Target, a DUF7660 domain-containing protein from Actinomycetes (possibly a single domain of it): MAWETGRFADISVRTVEQVRSQGDLADVVRCMRADLQGSGQREWENATLDRFLDALAAVAEGRTEVGKPTWSTVAELLVAATGYE

Starting design, a 72-residue minibinder: MSKKYEQARNILKTAIEEANEEGDLAVFLMKALTALYILASEPDNNEDGIEVLKQVIRISRELLKEEKEKKS

Co-folded model of the target and the binder:
Amino acid sequence: MAWETGRFADISVRTVEQVRSQGDLADVVRCMRADLQGSGQREWENATLDRFLDALAAVAEGRTEVGKPTWSTVAELLVAATGYE
Amino acid sequence: MSKKYEQARNILKTAIEEANEEGDLAVFLMKALTALYILASEPDNNEDGIEVLKQVIRISRELLKEEKEKKS
């Protein structure tokens, strides 16, 4: 059942893909915060600090490509860490 | 070790102390964003955004380990 498996933060792929600036990234993070303060604390796979940091490390290490930094990529990894198993 | 590195580290330390006391990941998220911006602005840092994020992660995990040791 979907509830028994932790979910990702409620941020659409389109929103993440549209991130172009520090302000856009901040908006994504604020939305993640709002989701976390709502149902996300109970529903995210990784809703505690140590679980989130471990997941974030794992998804970031999986990206070994060298390229220009994009705020969209950072937003993608932050959202991915919320649901990564 | 640069001045911006120490500034970012101090912000992350505060974030971890506040988040760990309250169990509130949201505090960490907002302050980690600030640390990321500071490290990304390093004039002699040519790393992409992923490598800057990896720095934030490494610093944060080290600080969390230290914080847990202080409470034990």
């Amino acid at each position: 059942m979907a509830w028994e498996t932790g979910r990702f933060a409620d941020i659409s792929v389109r929103t993440v893909e549209q991130v172009r600036s520090q302000g856009d990234l901040a908006d994504v993070v604020r939305c993640m915060r709002a989701d976390l303060q709502g149902s996300g604390q109970r529903e995210w796979e990784n809703a505690t600090l140590d679980r989130f940091l471990d997941a974030l490390a794992a998804v970031a290490e999986g990206r070994t490509e060298v390229g220009k930094p994009t705020w969209s990529t950072v937003a993608e990894l932050l959202v991915a860490a919320t649901g990564y198993e | 070790m640069s001045k911006k590195y120490e500034q970012a580290r101090n912000i992350l330390k505060t974030a971890i102390e506040e988040a760990n006391e309250e169990g509130d990941l949201a505090v960490f998220l907002m302050k980690a964003l600030t640390a990321l911006y500071i490290l990304a602005s390093e004039p002699d840092n040519n790393e992409d955004g992923i490598e800057v994020l990896k720095q934030v992660i490494r610093i944060s995990r080290e600080l969390l380990k230290e914080e847990k040791e202080k409470k034990s």

The site was a mostly helical surface with a hydrophobic centre around target Leu49, Phe52, Leu53 and Leu56, extending to Trp71, Val74 and Leu77. Target Gln22, Arg33, Asp50 and Asp54 supplied its polar edges. The binder covered it mainly with its second and third helices. Nothing was measured in the laboratory: all structures and effects on binding were computed. Each mutant was built on and compared with the reference, meaning the best design up to that point.

## Mutant 1: F28L

Binder Phe28, in helix 2, lay against target Leu49 and Leu53. In the computational screen, F28L was predicted to weaken binding greatly. The mutant could not be placed reliably on the target. Leucine is also hydrophobic, so the loss suggested that the size or flat shape of the ring mattered.

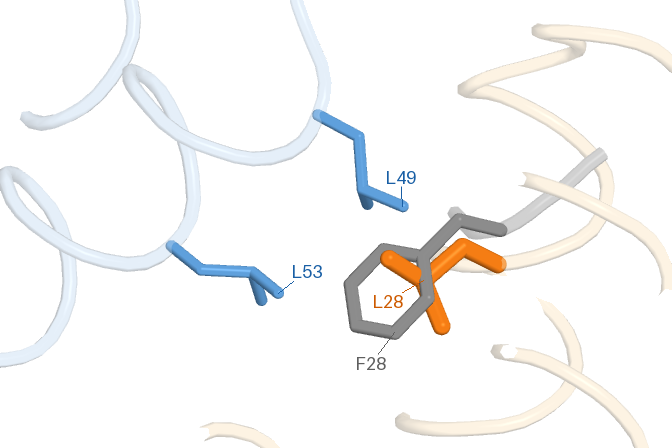
F28L beside target Leu49 and Leu53, with the old side chain in gray, the new one in orange and target residues in blue. Dashes in these pictures mark polar contacts in a single prediction; a bond that most other predictions lack is treated as absent in the text.

## Mutant 2: F28I, D48W, I57V

Binder Phe28 touched target Leu49 and Leu53, loop residue Asp48 met target Pro69, and Ile57 in helix 3 met target Leu56 and Ala57. Given F28I, D48W and I57V, binding was expected to fall far short of the reference. No dependable complex emerged. Losing the ring again was a plausible cause, though the other mutations may have contributed.

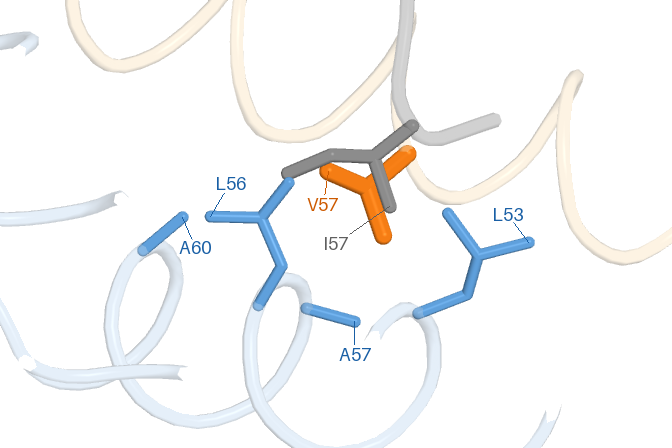
I57V among target Leu53, Leu56, Ala57 and Ala60.

## Mutant 3: I16F

Binder Ile16 reached from helix 1 to target Leu49. With I16F, predicted binding deteriorated sharply. The binding mode became uncertain, perhaps because a rigid ring needed more room than this position offered.

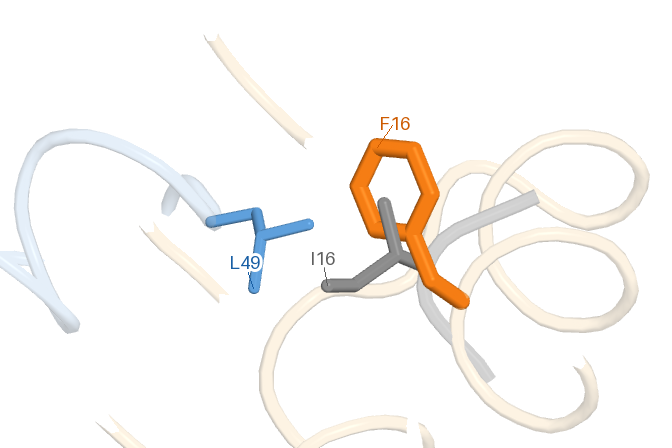
I16F near target Leu49, overlaid on the earlier design's pose.

## Mutant 4: L25Y, A26Q, I57E

In helix 2, binder Leu25 sat among target Leu36, Trp44, Ala47, Leu49 and Phe52, and Ala26 touched target Arg33. Binder Ile57 covered target Leu56 and Ala57. Together, L25Y, A26Q and I57E were predicted to weaken binding severely, and no trustworthy arrangement was found. Crowding the pocket with tyrosine or putting a charge against nonpolar side chains could each have been responsible.

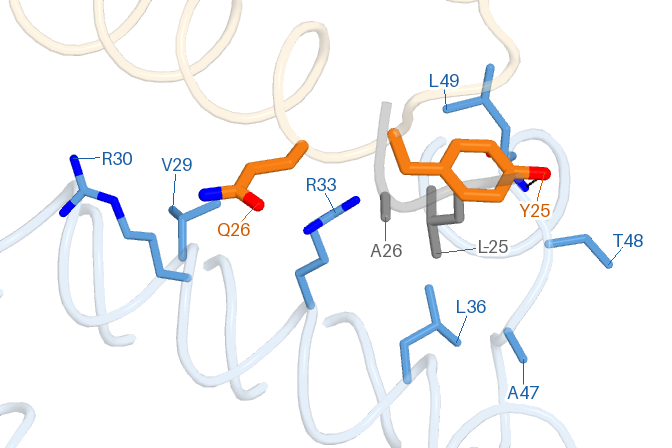
L25Y and A26Q with nearby target residues, including Arg33, Leu36, Ala47 and Leu49.

## Mutant 5: S60I

Binder Ser60, in helix 3, rested against target Leu53. With S60I, the mutant was expected to bind far less well than the reference. Its placement was unresolved. Although isoleucine suits a leucine neighbour chemically, the gap may have been too narrow for a branched side chain.

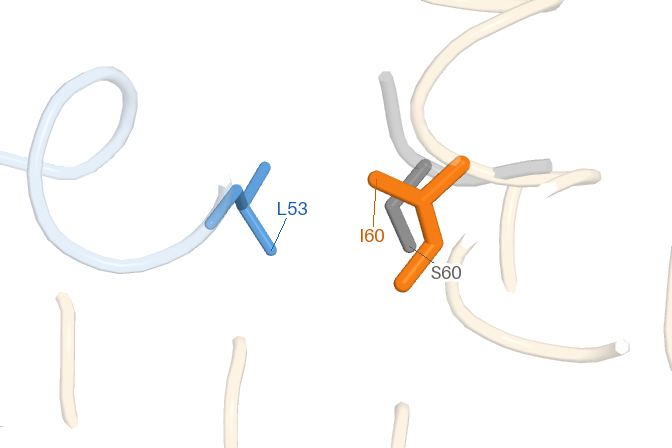
S60I next to target Leu53.

## Mutant 6: M30D

Binder Met30, in helix 2, lay along target Arg33. With M30D, modelled binding improved, and this mutant became the reference. Asp30 kept the contact, and binder Leu29 now reached the same arginine. A negative charge beside a positive one was the likely benefit, although no salt bridge appeared in this model.

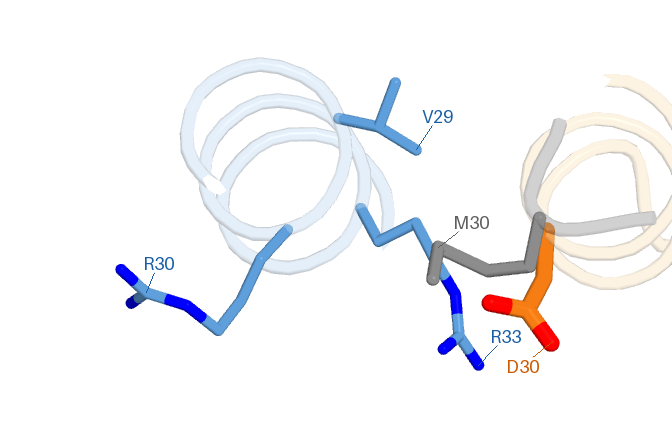
M30D near target Val29, Arg30 and Arg33.

## Mutant 7: L33I, Y37E, I57V

In helix 2, binder Leu33 touched target Leu25, Ala26 and Val29, while Tyr37 leaned on target Gln22 and hydrogen-bonded to its backbone. Binder Ile57 met target Leu56 and Ala57. The screen predicted weaker binding for L33I, Y37E and I57V. The new side chains kept the same neighbours, but the hydrogen bond disappeared. That loss or a looser hydrophobic fit could have explained the decline.

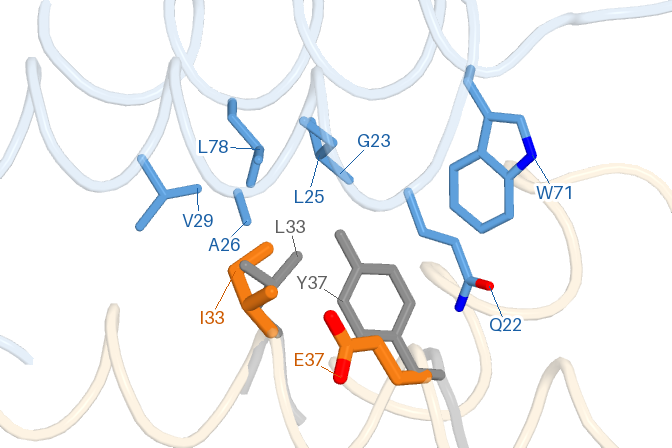
L33I and Y37E with target residues including Gln22, Leu25, Ala26 and Val29.

## Mutant 8: D30I, A40Y, L53F

Binder Asp30 adjoined target Arg33, Ala40 in helix 2 touched target Trp71, and binder Leu53 in helix 3 met target Leu56 and Leu77. Given D30I, A40Y and L53F, expected binding fell far below the reference. No reliable complex was obtained. The mutant removed the acid beside the arginine and added bulk at existing contacts, and either change may have been costly.

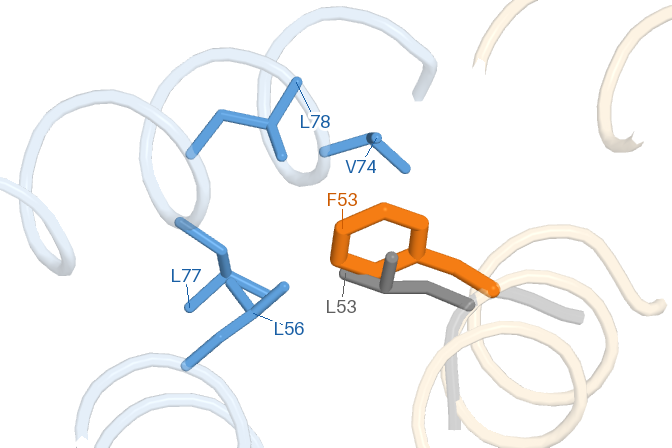
Binder L53F among target Leu56, Val74, Leu77 and Leu78.

## Mutant 9: A26S

The backbone of binder Ala26 hydrogen-bonded to target Arg33. With A26S, predicted binding held about steady, and the reference was kept. Serine preserved that bond and added hydrogen bonds to target Arg33 and Gln37. These may have done little more than replace bonds to water.

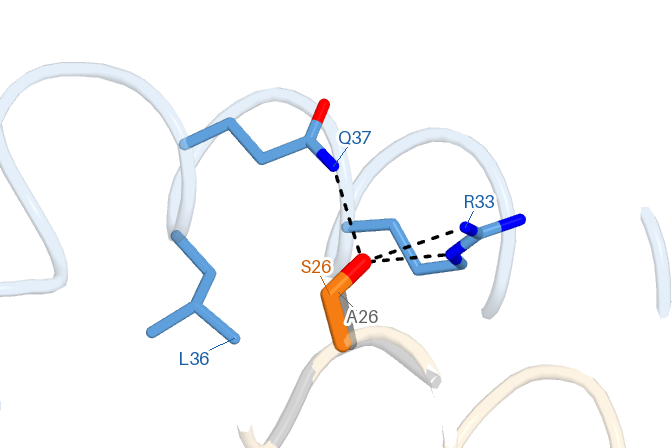
A26S beside target Arg33, Leu36 and Gln37.

## Mutant 10: F28Y, L36M, G49A

Binder Phe28 covered target Leu49 and Leu53. Binder Leu36 in helix 2 only grazed target Val74, and Gly49 in helix 3 brushed target Pro69, Trp71 and Val74. In the screen, F28Y, L36M and G49A were predicted to strengthen binding, and all were carried forward.

Tyr28 retained the ring's contacts, Met36 settled against target Val74, and Ala49 met target Thr70 and Trp71. Binder Leu53 also reached target Val74. Fuller packing on this patch probably helped, as might alanine's greater helix preference over glycine, but no mutation could be credited individually.

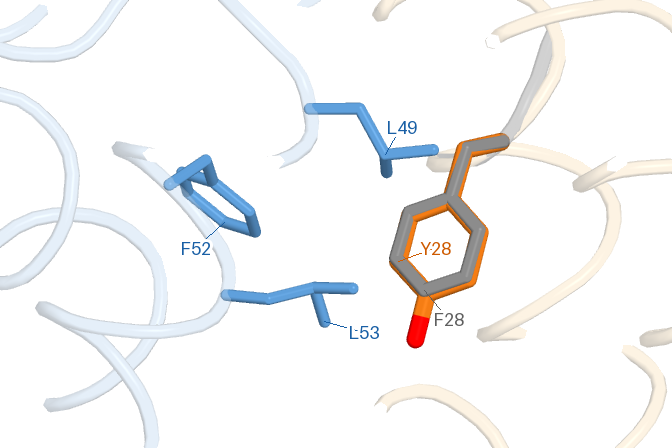
F28Y against target Leu49, Phe52 and Leu53.

## Mutant 11: Y28V

Binder Tyr28 spanned target Leu49 and Leu53. Given Y28V, the mutant was expected to trail the reference in binding by a wide margin. Val28 reached only target Leu49. Binder Leu53 lost target Val74, although binder Arg61 gained contact with target Leu53. Alongside the leucine and isoleucine results, this suggested that position 28 needed an aromatic ring to cover both target leucines.

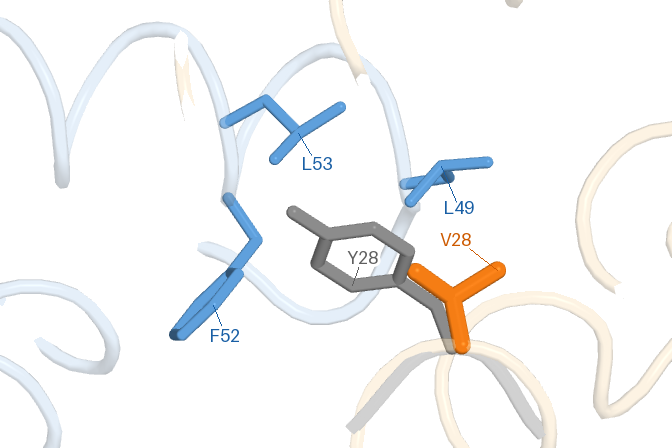
Y28V with target Leu49, Phe52 and Leu53.

## Mutant 12: A19D, L29R, L33F

Binder Ala19 in helix 1 skimmed target Leu49, Leu29 in helix 2 touched target Arg33 and Phe52, and Leu33 met target Leu25, Ala26 and Val29. With A19D, L29R and L33F, computed binding worsened greatly, leaving no credible bound structure. Possible causes included charges on hydrophobic surface, repulsion from target Arg33 and crowding by the new ring.

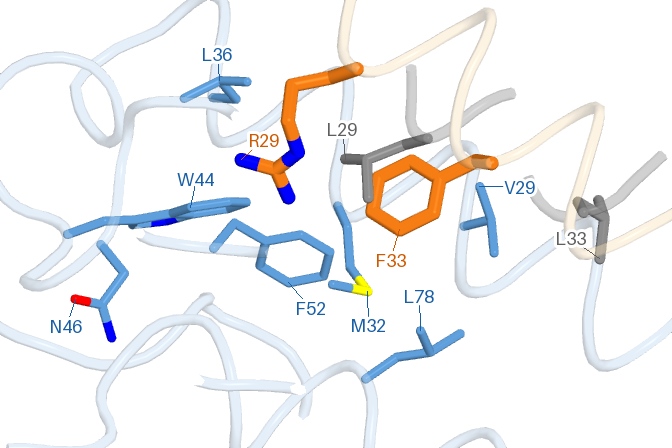
L29R and L33F amid target residues including Val29, Met32, Leu36 and Phe52.

## Mutant 13: L53R

Binder Leu53 nestled against target Val74 and Leu77. L53R was predicted to weaken binding drastically. The binder could not be positioned with confidence, probably because this nonpolar patch offered nothing to offset a buried charge.

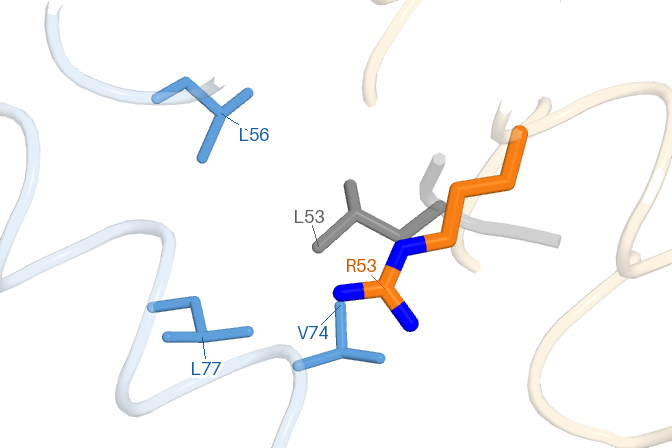
L53R overlaid on the earlier design's pose, with target Leu56, Val74 and Leu77.

## Mutant 14: N46V

Binder Asn46, in the loop before helix 3, touched target Trp71. Given N46V, binding was expected to roughly equal the reference, which stayed in place. Valine made only glancing contact with target Lys68 and Trp71, suggesting that this peripheral position contributed little.

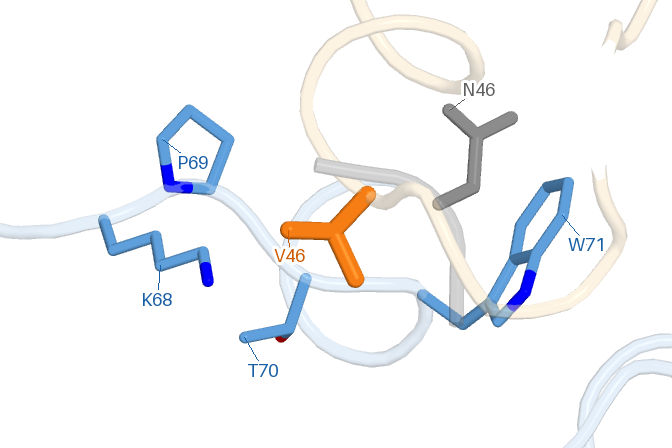
N46V near target Lys68, Pro69, Thr70 and Trp71.

## Mutant 15: A26S, E47L, V56M

Binder Ala26 held target Arg33 through packing and a backbone hydrogen bond. Binder loop residue Glu47 scarcely reached target Pro69, and Val56 in helix 3 had no consistent partner on the target. With A26S, E47L and V56M, predicted binding improved, giving a new reference.

Ser26 kept the arginine contacts and hydrogen-bonded to target Gln37. Leu47 made no lasting target contact, and Met56 just brushed target Leu56. Since A26S alone had been about neutral in an earlier reference, the gain may have depended on the other mutations or the changed background. The contacts did not settle it.

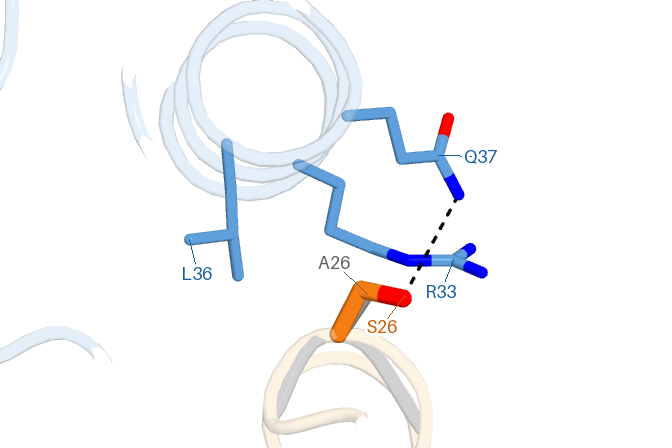
A26S with target Arg33, Leu36 and Gln37.

## Mutant 16: I16P, L33I, E67L

Binder Ile16 touched target Leu49, Leu33 met target Leu25, Ala26 and Val29, and Glu67 in helix 3 had no stable target contact. In the screen, I16P, L33I and E67L were predicted to weaken binding.

Pro16 lost its hold on the target, Ile33 kept its neighbours, and Leu67 remained unengaged. Binder Ser26 traded packing on target Arg33 for a hydrogen bond, while binder Val52 and Arg61 picked up target Trp71 and Leu53, respectively. Proline may have disturbed helix 1, though L33I, also present in mutant 7, could not be excluded.

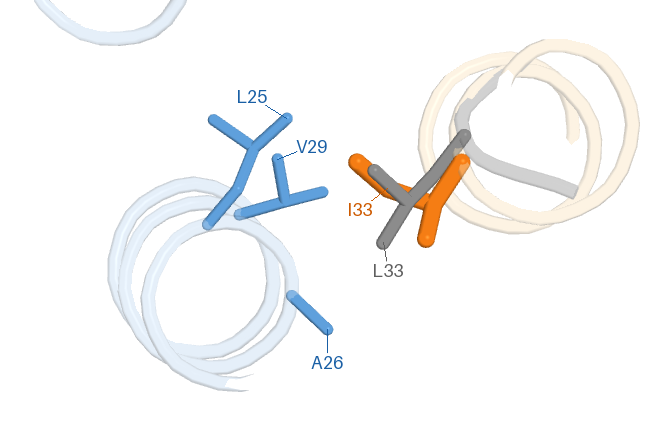
L33I against target Leu25, Ala26 and Val29.

## The resulting design and what the target favored

The best design overall was mutant 15: MSKKYEQARNILKTAIEEANEEGDLSVYLDKALTAMYILASEPDNNLDAIEVLKQMIRISRELLKEEKEKKS

It carried A26S, F28Y, M30D, L36M, E47L, G49A and V56M, and was predicted to bind far better than the start. In its confidently modelled interface, binder Asp30 formed a salt bridge with target Arg33.

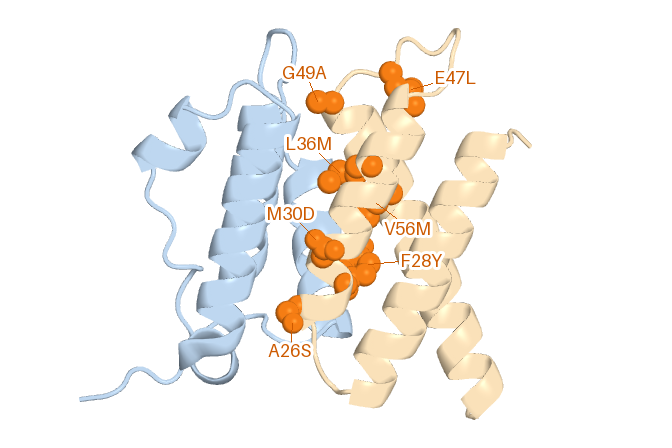
The final complex, with the target in pale blue, the binder in pale orange and side chains that differ from the start as orange spheres.

The predictions favored a closely fitted hydrophobic centre. The clearest preference was for an aromatic ring at binder position 28, across target Leu49 and Leu53. Binder Ile16, Leu25, Leu29, Leu33, Leu53 and Ile57 provided aliphatic packing around it, and small Ser60 fared much better than isoleucine. Binder Met36 and Ala49, introduced together with Tyr28, extended the packing toward target Val74 and Trp71.

At the edges, the models favored an acid at binder position 30, facing target Arg33. The best design also had hydrogen bonds from binder Ser26 to target Gln37 and from Tyr37 to the backbone of target Gln22. Binder Arg61 and Lys68, never varied, formed salt bridges with target Asp54 and Asp50, respectively.

The predictions argued against removing the ring at binder position 28, adding bulk at 16 or 60, or placing a charge at 53. Less certainly, because they came in combinations, they also disfavored charges at 29 or 57 and proline in helix 1.